# Designing an antibody Fv against an HTH cro/C1-type protein

How can an antibody grip a surface where oily side chains sit among charges of both signs? This site, formed by helices and loops of an HTH cro/C1-type domain-containing protein from Bacillota, poses that problem. All structures and outcomes here are computed predictions, untested by experiment.

Target: MANLNYPMLYIARKEKGDTQRKVAQKLGISPQRYQLKESGKAHFTLPEAKILSEMYGMSIDDLFSKNIKVGS

Starting design: VH: QVQLVQSGAEVKKPGASVKVSCKASGYTFTYYFNHWVRQAPGQGLEWMGYIFPLVGYTKYNEKFKGKATMTSDTSASTAYMELSSLRSDDTAVYYCARDTGEHMSLLYWGQGTTVTVSS VL: DIVMTQSPSTLSASVGDRVTITCKASQSVDYIVAWYQQKPGKAPKLLISDTKYLESGVPSRFSGSGSGTEFTLTISSLQPDDFATYFCQQTENPQTTFGQGTKLEIK

Predicted complex (target, then binder):
């Protein structure tokens, strides 16, 4: 149960079937550290955001948006 | 004590529409996908789609695009599914369900809403 | 779409029997599978998630296994409460799909 600071990131991860552990491994961080970042209790670095953008095929702006873009 | 309570049974004529509700309690409604699953009489389960209420994001099974519309009212912790242009083969039990949060496995289910479409 | 095919469609068994229900995916990939129990007039109940993880409150006589395209649900010693219909579900593809069901009935 997460405080969803980045709902579009959460949706993208869930739709691809990725666990937080799997994403954390890709970023080179612990699962606990990833959970803090996804919930907004810690910040993603720019390199981490670029990796996530590539993983989910979304721009950083879209992936870290708090809202669905109109007209998608 | 997670609970999903659905609206009552509906009898409709072909061509009508129906809107089924699913009221959630015992958890933060906006933070979980709300799924819809149908089961025709004597048949198996068919996933219809979901909504993520926090942002209104929806994804539909291709089979039900144009037939089903999923919405939510976050202030009432309630998800809705509207079926349009009903036909007799839309007769089924419709369930709402919440996944586990980590996986798309459906952990909590509503009691089901029977929709009967007959002349 | 990924088709999940269960076998057998109907299984007759006695209390105390060991039973196995199989679910096979139409494509050769690693899937994550869930298993559900459904009794007449009731909503399905999640038994196993992530192929082998037993949900809280589910009796330990239920177990799941499998990888690739073939997955099994096993009941080690059948109890009267276990006569029901069982469904598998692949949960990895964004468009999740269920198997057609296996009816487990008393012999």
């Amino acid at each position: 149960m997460a405080n969803l600071n980045y709902p579009m990131l959460y949706i993208a991860r869930k739709e691809k079937g990725d666990t937080q552990r799997k994403v954390a491994q890709k970023l080179g961080i612990s699962p606990q550290r990833y959970q803090l970042k996804e919930s907004g209790k810690a910040h993603f670095t720019l390199p981490e955001a670029k990796i996530l953008s590539e993983m989910y095929g979304m721009s950083i702006d879209d992936l870290f948006s708090k809202n669905i873009k109109v007209g998608s | 004590q997670v609970q999903l309570v659905q609206s009552g049974a509906e009898v409709k004529k072909p061509g009508a529409s129906v809107k089924v509700s699913c009221k959630a309690s015992g958890y933060t409604f906006t933070y979980y996908f709300n799924h819809w699953v149908r089961q025709a009489p004597g048949q198996g389960l068919e996933w219809m789609g979901y909504i993520f209420p926090l942002v209104g994001y929806t994804k539909y099974n291709e089979k039900f695009k144009g037939k089903a519309t999923m919405t939510s009212d976050t202030s009432a912790s309630t998800a809705y599914m509207e079926l349009s242009s009903l036909r007799s083969d839309d007769t089924a039990v419709y369930y709402c369900a919440r996944d586990t949060g980590e996986h798309m496995s459906l952990l909590y289910w509503g009691q089901g809403t029977t929709v009967t479409v007959s002349s | 779409d990924i088709v999940m095919t269960q076998s057998p469609s109907t299984l007759s068994a006695s209390v105390g029997d060991r039973v196995t229900i199989t679910c096979k995916a139409s494509q050769s990939v690693d899937y994550i599978v869930a298993w559900y129990q459904q009794k007449p007039g009731k909503a399905p109940k999640l038994l196993i998630s992530d192929t082998k993880y037993l949900e809280s409150g589910v009796p330990s006589r239920f177990s799941g296994s499998g990888s690739g395209t073939e997955f099994t649900l096993t009941i080690s010693s059948l109890q009267p409460d276990d006569f029901a219909t069982y469904f598998c579900q692949q949960t990895e593809n964004p468009q999740t799909t269920f198997g057609q069901g296996t009816k487990l009935e008393i012999k």

HC and LC mark the binder's heavy and light chains, and residues without a chain label belong to the target. Numbering runs sequentially along each chain.

1. What follows from mutating HC lysine 59 to tyrosine, where the CDR-H2 lysine forms a salt bridge with target Glu15? The mutation is predicted to be tolerated, with no gain, so the starting design stays. Tyrosine only grazes Glu15, but new salt bridges from HC Asp99 to Lys14 and HC Glu102 to Arg13 may compensate.

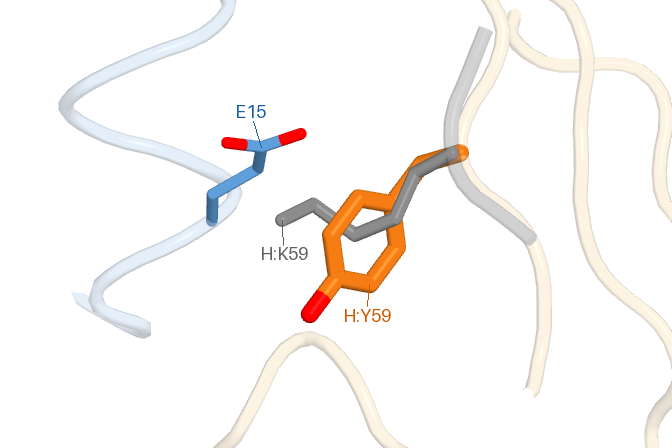
HC lysine 59 to tyrosine beside Glu15, with the old side chain gray, the new one orange and the target blue. Each close-up shows one of several predicted models, with close polar atoms joined by dashes; some don't hold up in repeat predictions, and the text doesn't count them.

2. HC Phe52, in CDR-H2, rests against target Leu4, Tyr10 and Ile11. How does phenylalanine 52 to tryptophan fare? It underperforms in silico and is dropped. The tryptophan cannot be placed reliably, so crowding by its larger ring is only a guess.

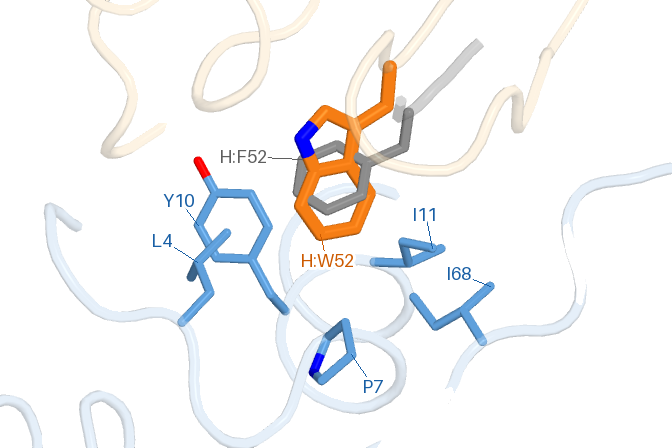
HC phenylalanine 52 to tryptophan, with target Leu4, Pro7, Tyr10, Ile11 and Ile68.

3. What about HC tyrosine 50 to asparagine, replacing a CDR-H2 side chain that hydrogen-bonds to Glu15? The predicted effect is strongly negative, and tyrosine stays. The new residue's placement is uncertain; asparagine, though polar, is probably too short to reach the glutamate.

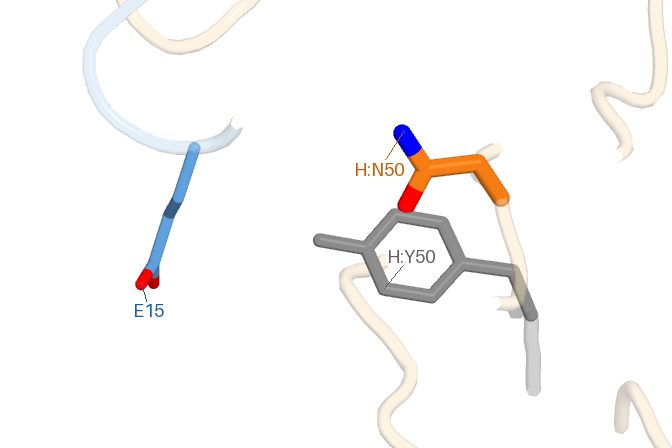
HC tyrosine 50 to asparagine, with target Glu15.

4. In CDR-H1, HC Tyr31 lies against Ala2 and Leu4; in CDR-H3, HC Glu102 makes a backbone hydrogen bond to Lys14. What if tyrosine 31 to asparagine is combined with glutamate 102 to aspartate? The modelled interface improves greatly, making this the best design so far. HC Asn31 hydrogen-bonds to the backbone of Ala2 and Leu4, and through its own backbone to Tyr10. HC Asp102 forms a salt bridge with Arg13, touches Thr19 and bonds to the Gln20 backbone. HC Thr30 gains a bond to Asn3, while HC Lys59 loses its salt bridge. Shorter polar side chains may fit the target's loops more closely, but neither mutation can be credited alone.

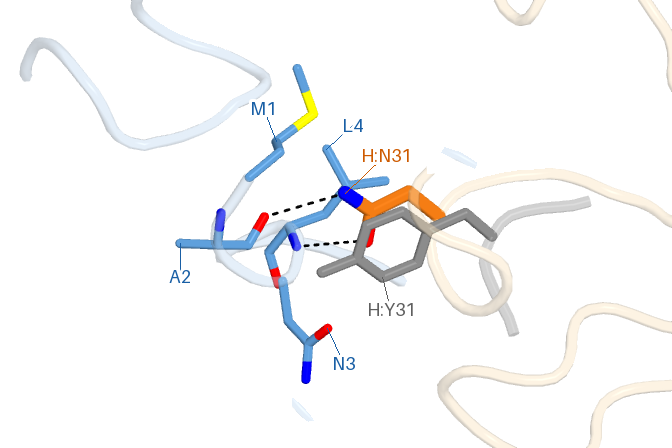
HC tyrosine 31 to asparagine, with target Met1 through Leu4.

5. How does HC phenylalanine 33 to tyrosine affect a CDR-H1 ring that meets Tyr10, Ile11 and Lys14? It is expected to reduce affinity and is not kept. Tyrosine gains a hydrogen bond to Glu15 but leaves Ile11, and some contacts with Asn3 and Leu4 disappear. The polar gain apparently fails to repay these losses.

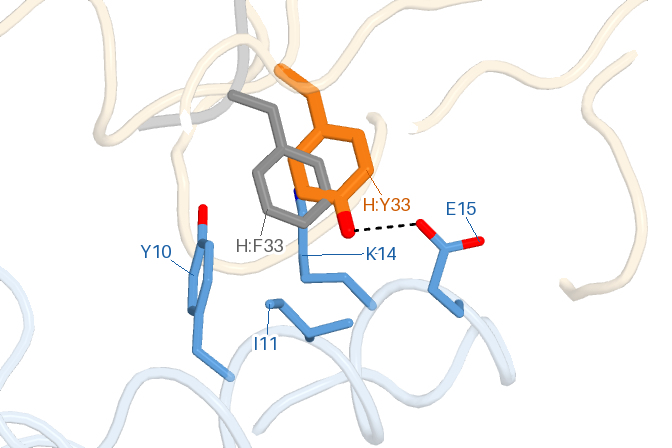
HC phenylalanine 33 to tyrosine, with target Tyr10, Ile11, Lys14 and Glu15.

6. HC Tyr50 bonds to Glu15, and its CDR-H2 neighbour HC Leu54 covers Asn3, Leu4 and Pro7. What comes of pairing tyrosine 50 to methionine with leucine 54 to methionine? The pair is predicted to be severely damaging and is discarded. HC Met50 finds no lasting contact, HC Met54 keeps only Leu4, and CDR-H1 loses hydrogen bonds. Losing the Glu15 bond would fit variant 3, although either mutation could contribute.

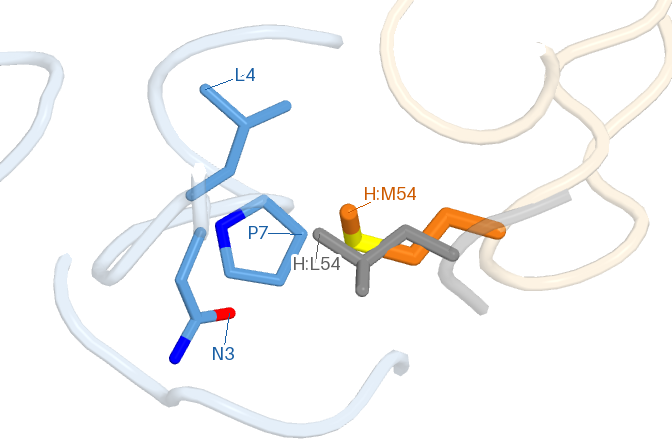
HC leucine 54 to methionine, with target Asn3, Leu4 and Pro7.

7. With HC Asn31 bonded to the backbone of Ala2 and Leu4, what does asparagine 31 to arginine do? The modelled interface deteriorates sharply, so asparagine remains. Only the backbone bond to Tyr10 survives at this position, and HC Leu54 loses Asn3 and Pro7. The long, charged arginine seems unable to replace a compact amide that both donates and accepts hydrogen bonds.

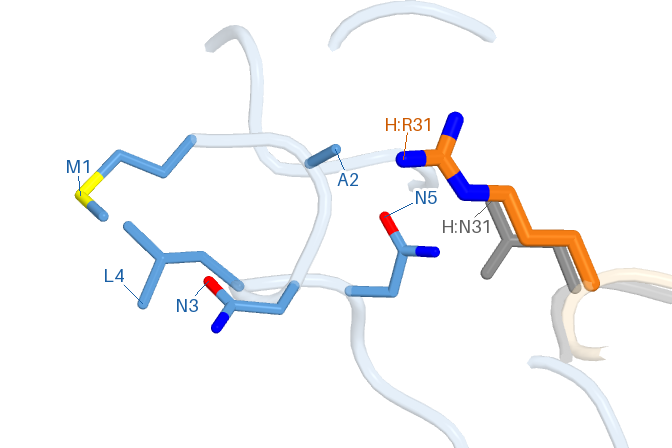
HC asparagine 31 to arginine, with target Met1 through Asn5.

8. HC Phe52 now touches Pro7 as well as Leu4, Tyr10 and Ile11. How does phenylalanine 52 to leucine compare? The predicted effect is negative, and the variant is set aside. Leucine misses Pro7, and nearby contacts with Asn3 and Leu4 are lost. Together with the tryptophan result, this suggests that the patch suits phenylalanine's size and shape.

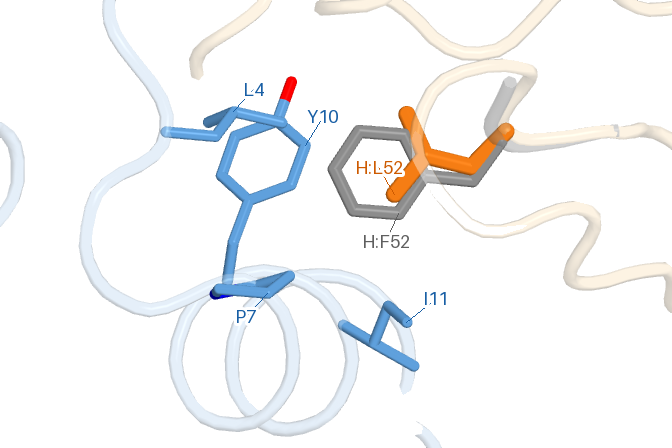
HC phenylalanine 52 to leucine, with target Leu4, Pro7, Tyr10 and Ile11.

9. What is the effect of HC threonine 28 to tyrosine, where CDR-H1 touches Met1? In silico it matches the best design so far and is not adopted. Tyrosine contacts Ala2 instead, probably an even trade at the site's edge.

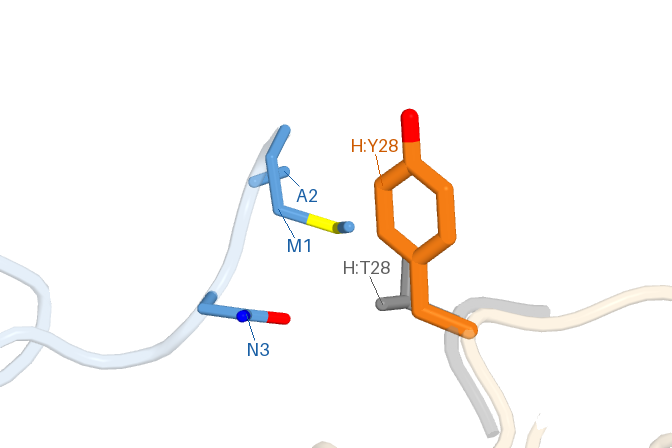
HC threonine 28 to tyrosine, with target Met1, Ala2 and Asn3.

10. LC Glu92, in CDR-L3, shares a backbone-to-backbone hydrogen bond with Gly17. What happens with glutamate 92 to serine? It is expected to enhance affinity and is carried forward. Serine merely brushes Glu15, Lys16 and Gly17, while HC Lys59 regains its salt bridge with Glu15. Removing a negative charge near that target glutamate may favor the pairing.

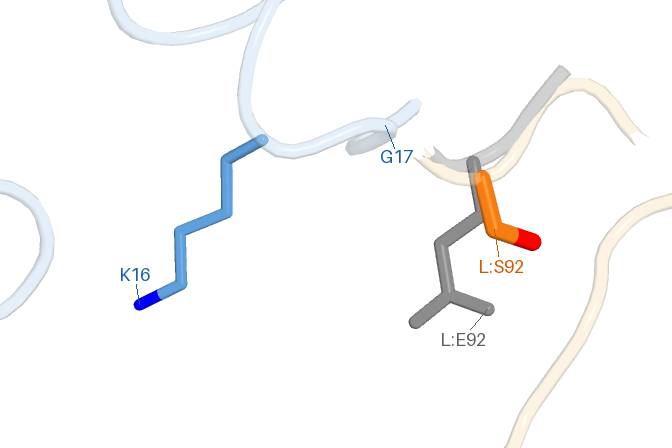
LC glutamate 92 to serine, with target Lys16 and Gly17.

11. How does LC isoleucine 32 to valine fare, at a CDR-L1 position that skims Gly17 and Thr19? The predicted effect is neutral, and isoleucine stays. Valine retains only faint contact with Gly17, suggesting that the deleted carbon contributes little.

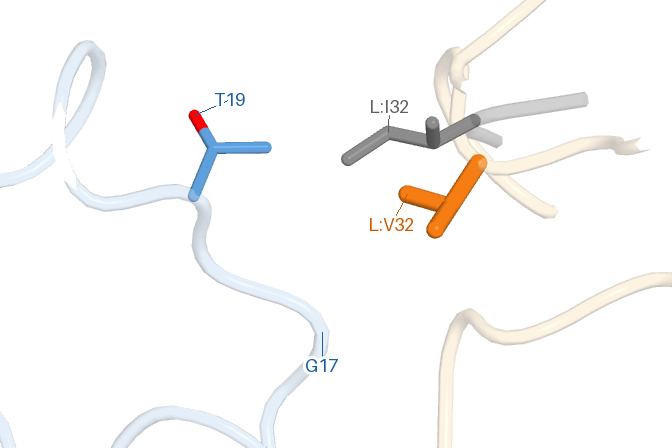
LC isoleucine 32 to valine, with target Gly17 and Thr19.

12. LC Asn93, in CDR-L3, just reaches Glu15. What does asparagine 93 to glutamine bring? Expected affinity is about the same, so the mutation is left out. The longer amide still makes only marginal contact with Glu15, and HC Tyr57 stops packing against that residue. Extra reach appears to offer little here.

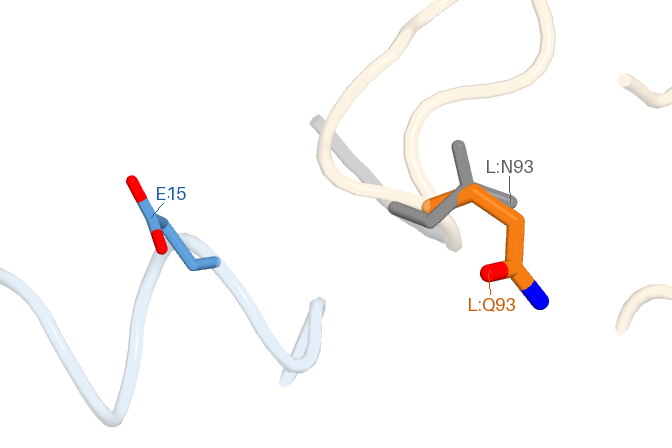
LC asparagine 93 to glutamine, with target Glu15.

13. What about HC histidine 103 to aspartate, where the CDR-H3 backbone hydrogen-bonds to Lys14? It is predicted to be tolerated without benefit, and histidine remains. The bond persists, as it plausibly can with various side chains, and LC Asp50 gains contact with Thr19.

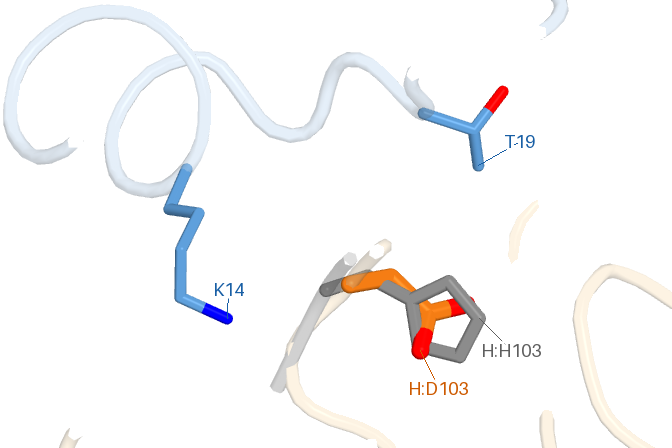
HC histidine 103 to aspartate, with target Lys14 and Thr19.

14. HC Phe33 sits against Tyr10, Ile11 and the positively charged Lys14. How does phenylalanine 33 to aspartate perform? It underperforms in silico and is dropped. Aspartate forms a salt bridge with Lys14 and a hydrogen bond to Tyr10, but loses Ile11, while HC Asn31, HC Gly101 and HC His103 lose backbone bonds. As with tyrosine, new polar contacts seem a poor exchange for nonpolar packing.

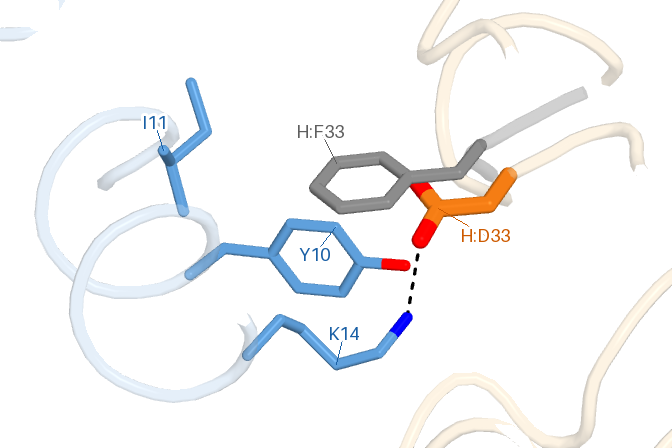
HC phenylalanine 33 to aspartate, with target Tyr10, Ile11 and Lys14.

15. HC His103 still binds Lys14 through its backbone. What follows from histidine 103 to threonine? This variant outperforms the best design so far in silico and replaces it. Threonine makes the same bond, so the contacts do not explain the gain.

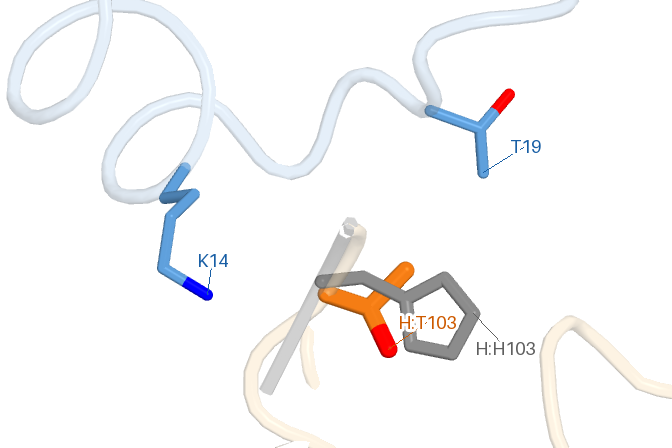
HC histidine 103 to threonine, with target Lys14 and Thr19.

The overall best is variant 15, which carries HC Asn31, HC Asp102, HC Thr103 and LC Ser92. It far outperforms the starting design in silico, and its interface is modelled with confidence.

Final design: VH: QVQLVQSGAEVKKPGASVKVSCKASGYTFTNYFNHWVRQAPGQGLEWMGYIFPLVGYTKYNEKFKGKATMTSDTSASTAYMELSSLRSDDTAVYYCARDTGDTMSLLYWGQGTTVTVSS VL: DIVMTQSPSTLSASVGDRVTITCKASQSVDYIVAWYQQKPGKAPKLLISDTKYLESGVPSRFSGSGSGTEFTLTISSLQPDDFATYFCQQTSNPQTTFGQGTKLEIK

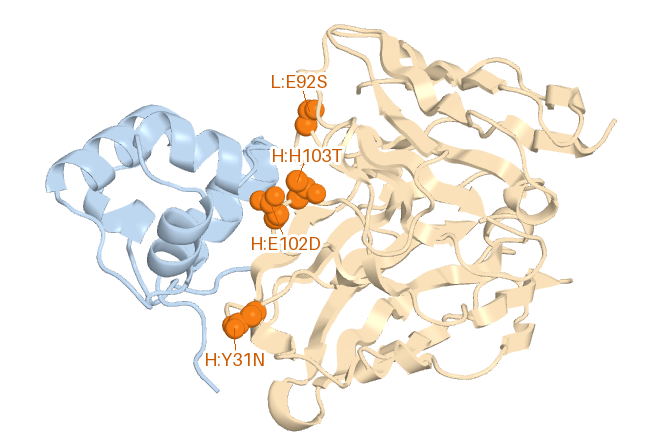
The final complex, with the target pale blue, the binder pale orange and the mutated side chains as orange spheres.

What, then, does this target want? The predictions favor phenylalanine at HC 33 and HC 52, covering the patch around Tyr10 and Ile11, with HC Leu54 against Leu4 and Pro7. They favor a small amide at HC 31 for the target's N-terminal backbone, and tyrosine at HC 50 to reach Glu15, which HC Tyr57 and HC Lys59 also engage. Aspartates at HC 99, HC 102 and LC 50 pair with Lys14, Arg13 and Arg21 respectively, although none is tested alone. Small, uncharged polar residues are preferred at LC 92 and HC 103.

The predictions argue against resizing HC 52, placing arginine at HC 31, giving up the tyrosine at HC 50, or trading packing at HC 33 for a hydrogen bond or salt bridge.